The target is a bacterial YcfA-like protein: MAKLVPIAWHDLVEMLRKFGFDGPYTGGKHPYMIKGDLVLTIPNPHRKEISVDLLTRILKQAGITREEWLKKDK

The starting binder is an antibody Fv: VH: DVQLQESGPGLVKPSQSLSLTCSVTGYSLDENTMHNWIRQFPGNKLEWMGYIILADKTKYNPSLKNRVSITRDTSKNQFFLKLNSVTAEDTARYYCTRRQQTLRYWGQGTLVTVSA VL: DIVMTQSQKFMSTSVGDRVSITCKASQNVGDFLAWYQQKPGQSPKLLIYSISKRATGVPDRFTGSGSGTDFTLTINNMKSEDLADYFCQQSRNKSWTFGAGTKLELK

Here is the predicted structure of the unmutated complex.
């Protein structure tokens, strides 16, 4: 069974674009991306790697299921 | 938890500007929020007018032909709608809304009538 | 602009029925499609986003389906509190548009 894995910041952004998100844009303390009327805060690019725990939270906030993400990552 | 309240004049004369305020109360942890103005005409048709994210990222409905501007005062937790050169066709109930991740909050709306 | 067409302005229904409300976009909107419910005297409330994803607190009797240009909101086991106007809305392009609405009424 495939599982979520850590992901580099730039790979996170590229994957979110495949899900229809535009950006990133400069935010307050953190950057954000937009899909239609959905605003998604993402980590600052200084992060070395996006942990599975953080990725899980980002996907929930984006309305993306683990299954959708893993299917697209192929 | 988050509440929005529209306020402003209920009657505006043609050719004048319509100005509305949205006051936001309640707690939010996410700084990157989108605030929209949406209006509903007699007959129930809905029209998106535009949004503002933070203090400076705006997008407007092109059909409003640059008559619309949306601004924000973050110190007062308010955002504003200005619609220039109004006509009777601008008579509607005006809603402010807030988008936070997958959550959507709506105010109760305020009726604005444009009449001579 | 993308025109969102809800061909049924009114639909008569009964408590317990399965009701399907349709929405057609003039262009492909991908999954940038939402459904709103509005009861008399109230503001619109989000039911469904991204075609089929229920908003927080929305009962599972509300389901969304479709793709591209043709979309359906289905209410299974209709309840009296579901009598309302229903609007589809696209957010694909720079001018977000709503359908004209479908009003559910009791037979």
């Amino acid at each position: 069974m495939a599982k979520l894995v850590p992901i580099a910041w730039h790979d996170l952004v590229e994957m979110l674009r495949k899900f229809g998100f535009d950006g990133p844009y400069t935010g307050g303390k953190h950057p954000y991306m937009i899909k239609g009327d959905l605003v998604l805060t993402i980590p600052n690019p200084h992060r070395k790697e996006i942990s599975v725990d953080l990725l899980t939270r980002i996907l929930k906030q984006a309305g993306i299921t683990r299954e959708e993400w893993l299917k697209k990552d192929k | 938890d988050v509440q929005l309240q529209e306020s402003g004049p209920g009657l505006v004369k043609p050719s004048q500007s319509l100005s509305l305020t949205c006051s936001v109360t309640g707690y939010s942890l996410d700084e990157n929020t989108m605030h929209n103005w949406i209006r509903q005409f007699p007959g129930n048709k809905l029209e998106w007018m535009g949004y503002i994210i933070l203090a400076d990222k705006t997008k407007y409905n092109p059909s409003l032909k640059n008559r619309v501007s949306i601004t924000r005062d973050t110190s007062k937790n308010q955002f504003f709608l200005k619609l220039n050169s109004v006509t009777a066709e601008d008579t509607a109930r005006y809603y402010c809304t807030r988008r936070q991740q997958t959550l959507r909050y709506w105010g109760q709306g305020t009726l604005v009538t444009v009449s001579a | 602009d993308i025109v969102m067409t809800q061909s049924q302005k009114f639909m008569s229904t009964s408590v317990g029925d399965r009701v399907s409300i349709t929405c057609k976009a003039s262009q492909n909107v991908g999954d940038f499609l939402a459904w709103y419910q509005q009861k008399p005297g109230q503001s619109p409330k989000l039911l469904i986003y991204s075609i089929s994803k229920r908003a927080t607190g929305v009962p599972d009797r509300f389901t969304g389906s479709g793709s591209g240009t043709d979309f359906t909101l289905t209410i299974n086991n209709m309840k009296s509190e579901d009598l309302a106007d229903y609007f589809c809305q696209q957010s694909r392009n720079k001018s977000w548009t709503f359908g004209a609405g479908t009003k559910l009424e009791l037979k």

The site centers on the target's strand residues Tyr32, Ile34, Lys35, Leu38, Val39 and Thr41. Around them lie loop residues, including Tyr25, Gly27, Gly28, His30, Gly36 and Asp37, and helical Gln61.

Binder residues carry H: (heavy chain) or L: (light chain) and are numbered sequentially along each chain; unprefixed residues are the target's. All structures and binding effects are computed, not measured, and may be mistaken.

## Variant 1

Problem: H:Asn32, in CDR-H1, hydrogen-bonds to Thr41 and the His30 backbone and rests against Tyr32. Does H:N32L make the binder attach better?

Solution: No, it is predicted to attach less well. Leucine touches Tyr32, Val39 and Thr41, but its nonpolar side chain cannot keep the hydrogen bonds, which probably outweighs the added packing.

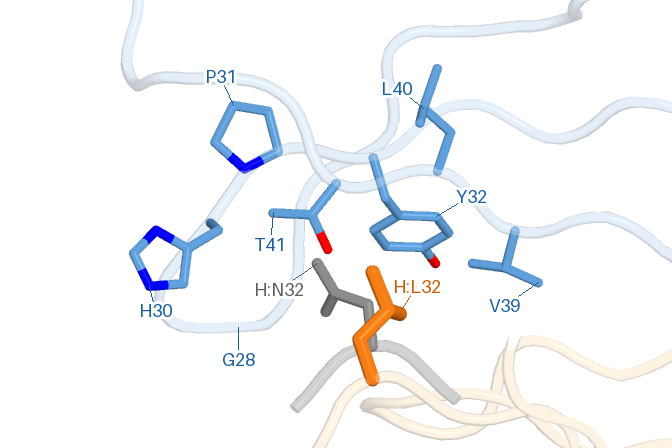
H:N32L near His30, Tyr32 and Thr41, with the old side chain gray, the new one orange and the target blue. In every panel, a dashed line is a polar contact in that particular model; the discussion ignores those that don't recur across predictions.

## Variant 2

Problem: H:Met34, in CDR-H1, lies against Asp37 and Val39. Is the H:M34R variant a stronger binder?

Solution: No, it is predicted to be far weaker, with no reliable placement on the target. Arginine might pair with Asp37, but a long, charged group beside Val39 may fit poorly.

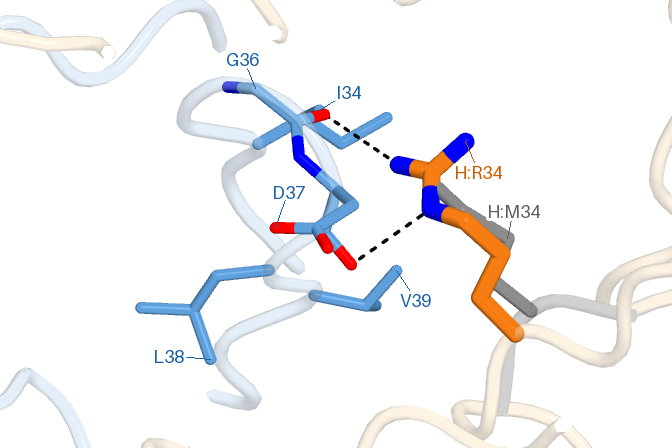
H:M34R near Asp37 and Val39.

## Variant 3

Problem: H:Asn32 contacts His30, Tyr32 and Thr41. Would the similarly shaped H:N32D be a step backward?

Solution: Yes, predicted binding worsens sharply, and the pose is uncertain. Aspartate adds charge and cannot donate a hydrogen bond, which a backbone carbonyl partner would likely require.

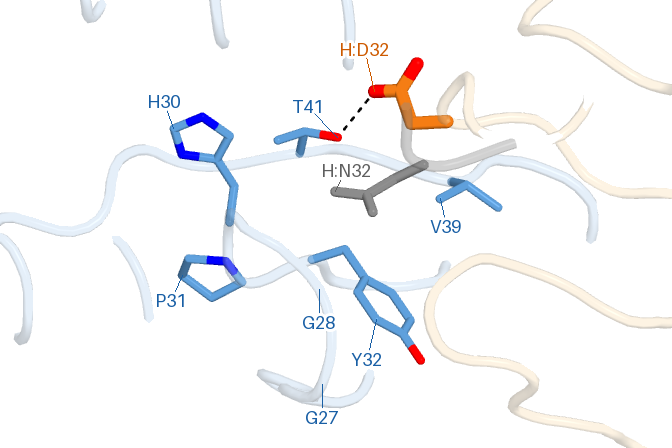
H:N32D near His30, Tyr32 and Thr41.

## Variant 4

Problem: H:D30E+H:N32E changes H:Asp30, a CDR-H1 residue without steady contacts, and the asparagine bonded to His30 and Thr41. Is this worse than the best design so far?

Solution: Yes, it is expected to bind worse. No dependable pose emerges. Losing the amide is a plausible cause, though neither substitution is isolated.

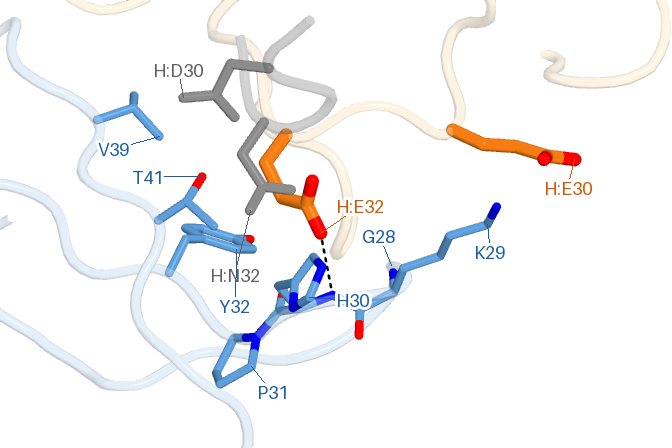
H:D30E+H:N32E near His30, Tyr32 and Thr41.

## Variant 5

Problem: H:Tyr51, in CDR-H2, grazes Ile34. L:Lys53, in CDR-L2, bonds to the Gly63 backbone and forms a salt bridge with Glu68. Does H:Y51L+L:K53R improve attachment?

Solution: No, modelled attachment declines. Leucine makes no steady contact, and arginine keeps the Gly63 bond but loses the salt bridge despite its charge. Either loss could matter.

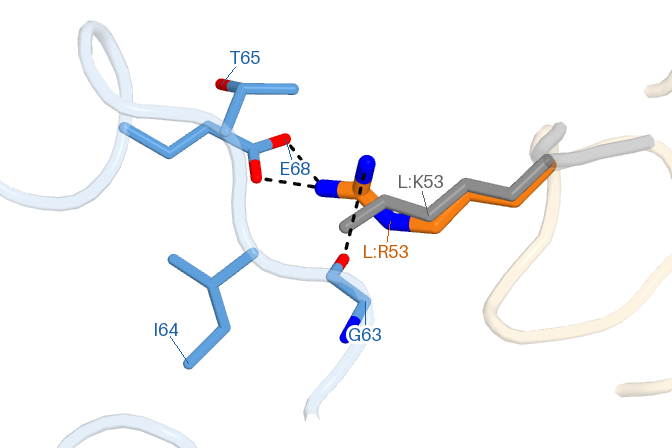
L:K53R near Gly63 and Glu68.

## Variant 6

Problem: H:Asn32 bonds to His30 and Thr41, while H:Gln101, in CDR-H3, leans on Gln61. Is H:N32Q+H:Q101S a stronger binder?

Solution: No, it is computed to be weaker and cannot be placed confidently. Glutamine may hold the amide too far out, or serine may be too short to reach Gln61.

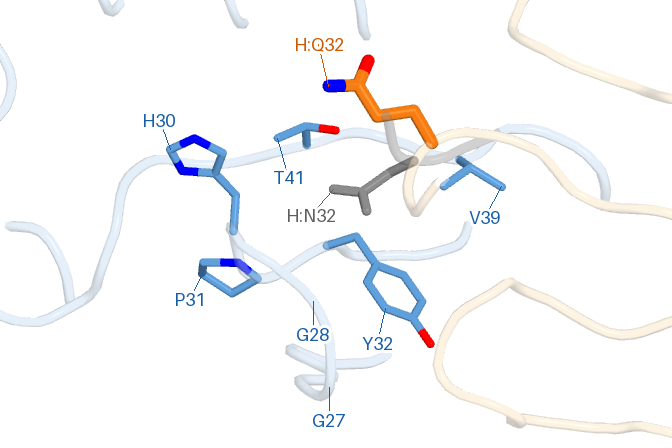
H:N32Q near His30, Tyr32 and Thr41.

## Variant 7

Problem: H:Leu54, in CDR-H2, presses on Gly27. Would H:L54V be a step backward?

Solution: No, it is a predicted step forward and becomes the best design so far. Valine only brushes Gly27 and Gly28, and H:Arg99 loses its bond to the Asp37 backbone. The contacts do not explain the gain, though less bulk may suit this glycine loop.

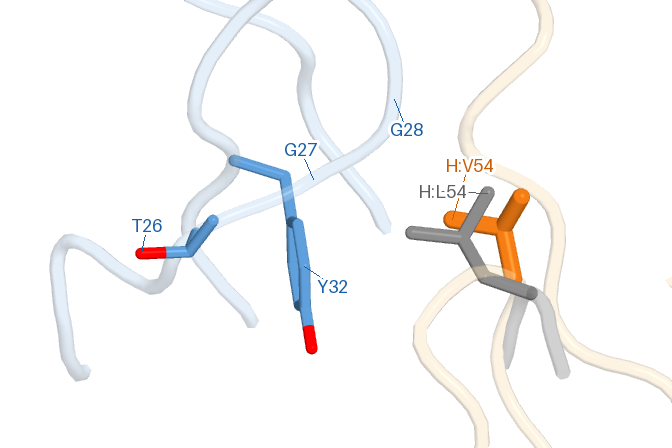
H:L54V near Gly27, Gly28 and Tyr32.

## Variant 8

Problem: L:Asp31, in CDR-L1, forms a salt bridge with Lys35, and L:Trp96, in CDR-L3, covers Gly36 and Asp37. Is L:D31Q+L:W96Y worse than the best design so far?

Solution: Yes, it is predicted to bind much worse, with an unresolved pose. Glutamine removes the charge facing Lys35, and tyrosine adds a hydroxyl that may be hard to accommodate. Their effects cannot be separated.

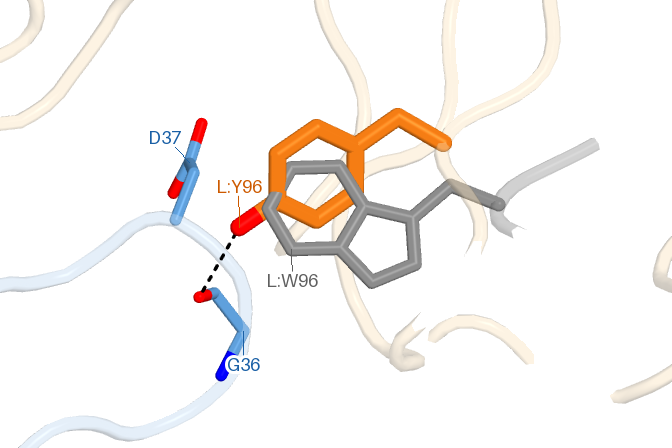
L:W96Y near Gly36 and Asp37.

## Variant 9

Problem: In the current model, H:Asp30 hydrogen-bonds to Thr41, and H:Thr102, in CDR-H3, touches Leu38. Does the binder attach better after H:D30S+H:T102N?

Solution: No, it is expected to attach far less well. Serine merely skims Gly28, and asparagine has no steady partner. The lost bond, the lost packing or both may be responsible.

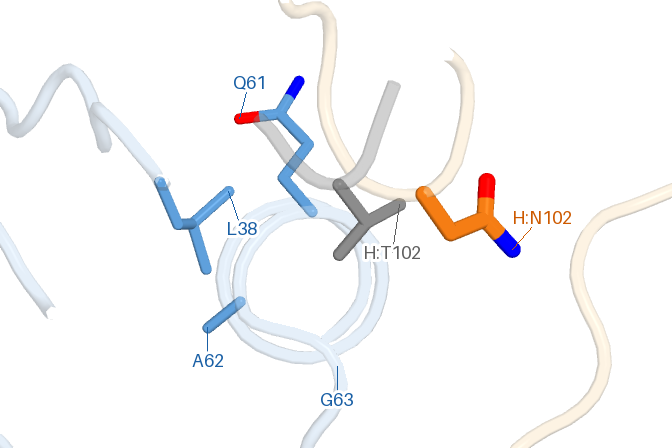
H:T102N near Leu38 and Gln61.

## Variant 10

Problem: H:Leu29, in CDR-H1, has no steady contact. H:Gln101 touches Gln61 and bonds backbone to backbone with Val39. Is H:L29I+H:Q101Y a stronger binder?

Solution: No, it is modelled as weaker. Isoleucine stays clear, while tyrosine keeps the backbone bond and packs against Val39, Leu40 and Gln61. However, H:Asp30 loses Thr41, H:Ile53 loses Ile34 and H:Lys57 loses Tyr25, suggesting that the pair shifts neighboring loops.

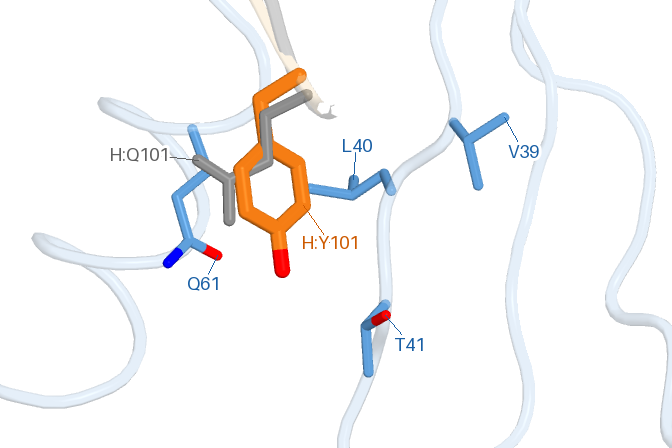
H:L29I+H:Q101Y, showing position 101 near Val39, Leu40 and Gln61.

## Variant 11

Problem: L:Ser91, in CDR-L3, sits against Gly36. Would L:S91T be a step backward?

Solution: No, predicted binding improves, and the substitution joins H:L54V in the best design so far. Threonine packs against Asp37, although H:Asp30 loses its Thr41 bond. The added methyl probably fills space while preserving a hydroxyl near the acidic side chain.

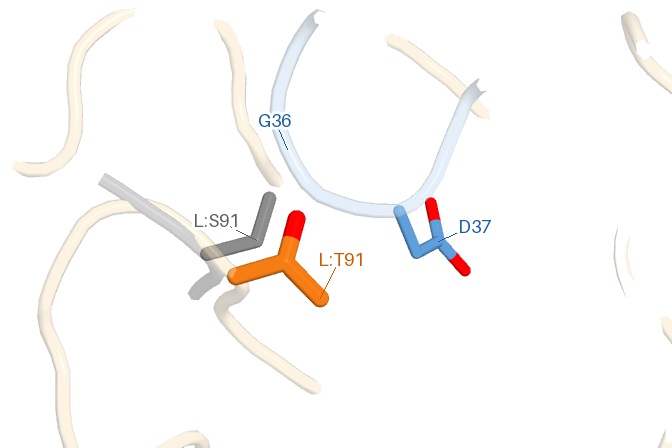
L:S91T near Gly36 and Asp37.

## Variant 12

Problem: H:Asn32 now bonds to the Gly28 backbone as well as His30 and Thr41, and H:Gln101 still meets Val39 and Gln61. Is H:N32K+H:Q101N worse than the best design so far?

Solution: Yes, computed binding is far worse, and no trustworthy pose remains. Lysine is probably too long to reproduce the compact amide's bonds, though shortening H:Gln101 could contribute.

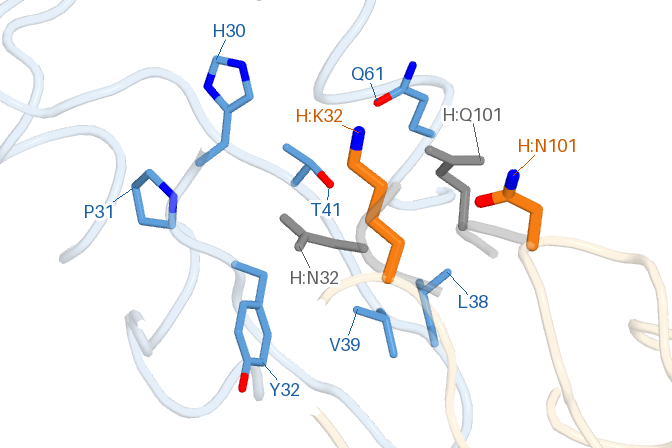
H:N32K+H:Q101N near His30, Tyr32, Val39, Thr41 and Gln61.

## Variant 13

Problem: H:Thr33, in CDR-H1, has no steady target contact. Does H:T33S improve attachment?

Solution: No, predicted attachment falls steeply. Serine just grazes Val39, which does not explain the drop. Threonine's branch may brace the loop between H:Asn32 and H:Met34.

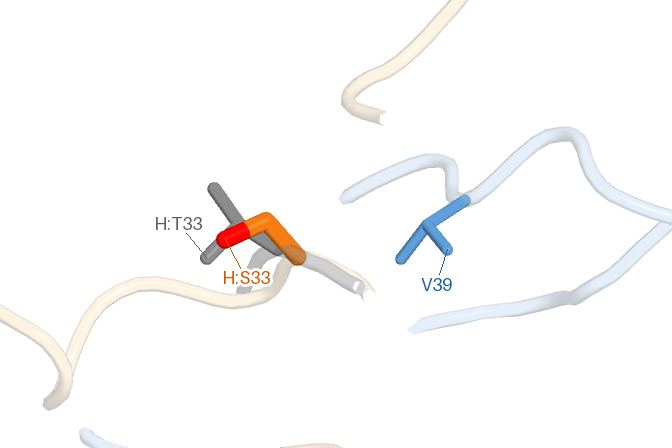
H:T33S near Val39.

## Variant 14

Problem: H:Ile53, in CDR-H2, packs against Tyr32 and Ile34. Is the H:I53P variant a stronger binder?

Solution: No, it is expected to be much weaker. Proline scarcely reaches Tyr32, and new contacts from H:Met34 to Ile34 and H:Thr102 to Leu38 do not compensate. It likely leaves this hydrophobic patch poorly covered and may distort the backbone.

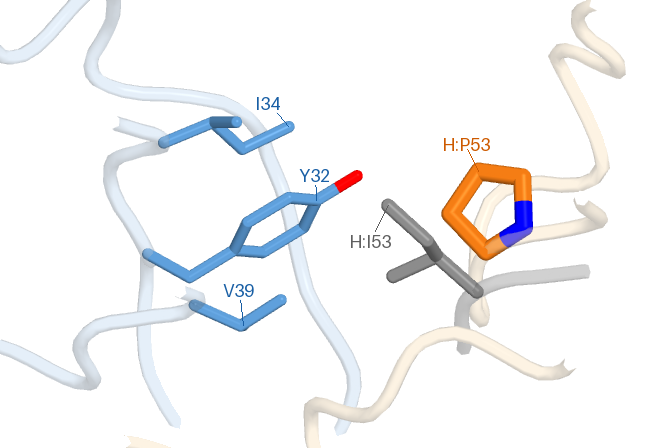
H:I53P near Tyr32, Ile34 and Val39.

## Variant 15

Problem: H:Met34 rests on Asp37 and Val39, and H:Gln100, in CDR-H3, lightly touches Val39. Would H:M34Y+H:Q100M be a step backward?

Solution: Yes, modelled binding worsens greatly, leaving the pose in doubt. Like arginine earlier, tyrosine may be too bulky for methionine's space, but H:Q100M could share the blame.

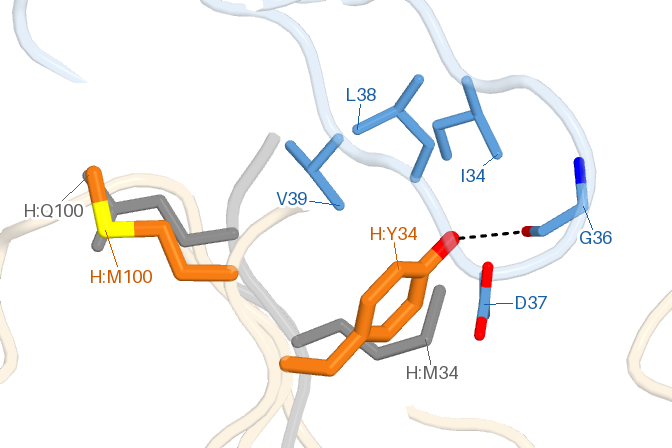
H:M34Y+H:Q100M near Asp37 and Val39.

## Variant 16

Problem: H:Val54 currently packs against Tyr32. Is H:V54T worse than the best design so far?

Solution: Yes, it is predicted to bind worse. Threonine makes only glancing contact with Gly27 and Tyr32. Swapping a methyl for a hydroxyl may cost packing without supplying a hydrogen bond.

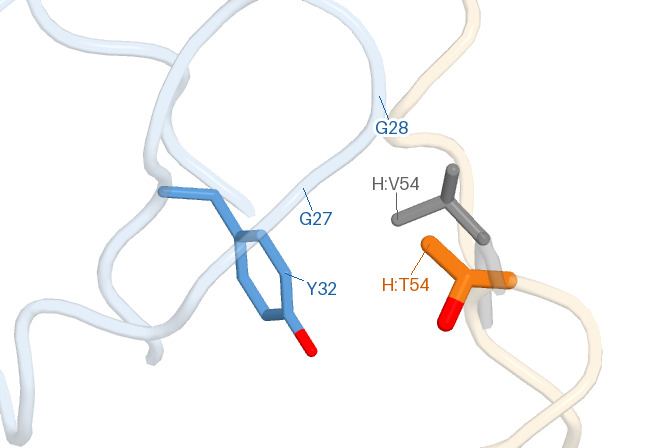
H:V54T near Gly27 and Tyr32.

## Variant 17

Problem: H:Val54 lies against Tyr32, and L:Trp96 against Gly36 and Asp37. Does the binder attach better after H:V54N+L:W96F?

Solution: Yes, it is predicted to attach better, and both substitutions are kept. Asparagine brushes Gly27, Gly28 and Tyr32, while phenylalanine retains tryptophan's partners. H:Ile53 gains Val39, and H:Arg99 and L:Phe32 gain Leu38. Meanwhile, H:Asn32 loses its Gly28 bond, and H:Gln101 lets go of Val39 and Gln61. The smaller ring may let the binder settle differently, but neither substitution can be credited alone.

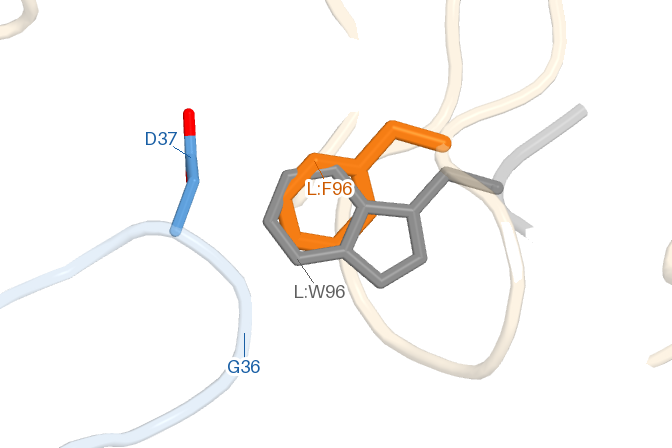
L:W96F near Gly36 and Asp37.

## What this target wants

The overall best design carries H:L54N+L:S91T+L:W96F and is predicted to bind far better than the start, with a confidently modelled interface: VH: DVQLQESGPGLVKPSQSLSLTCSVTGYSLDENTMHNWIRQFPGNKLEWMGYIINADKTKYNPSLKNRVSITRDTSKNQFFLKLNSVTAEDTARYYCTRRQQTLRYWGQGTLVTVSA VL: DIVMTQSQKFMSTSVGDRVSITCKASQNVGDFLAWYQQKPGQSPKLLIYSISKRATGVPDRFTGSGSGTDFTLTINNMKSEDLADYFCQQTRNKSFTFGAGTKLELK

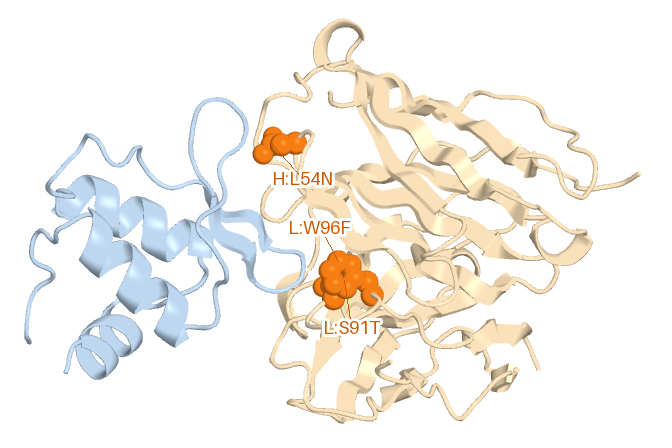
The whole final complex, with the target pale blue, the binder pale orange and side chains that differ from the start as orange spheres.

The predictions favor a short, neutral amide at H:32, bonding to Thr41 and the His30 backbone. They favor hydrophobic cover of the strands, with H:Ile53 on Tyr32, Ile34 and Val39, flexible H:Met34 on Val39 and Asp37, and H:Lys57 lying along Tyr25 and Ile34.

Asp37 is a hub in the final model. H:Arg99 and H:Arg104 form salt bridges with it, L:Thr91 hydrogen-bonds to it, and aromatic L:Phe96 covers it and Gly36. Nearby, L:Phe32 and L:Arg92 pack against Lys35. At H:54, side chains smaller than leucine can serve, but size alone is no guide, since threonine fares worse than valine.

The predictions argue against replacing H:Asn32, putting charge or bulk at H:34, placing proline at H:53, or trimming H:Thr33, which appears to matter even without steady contact with the target.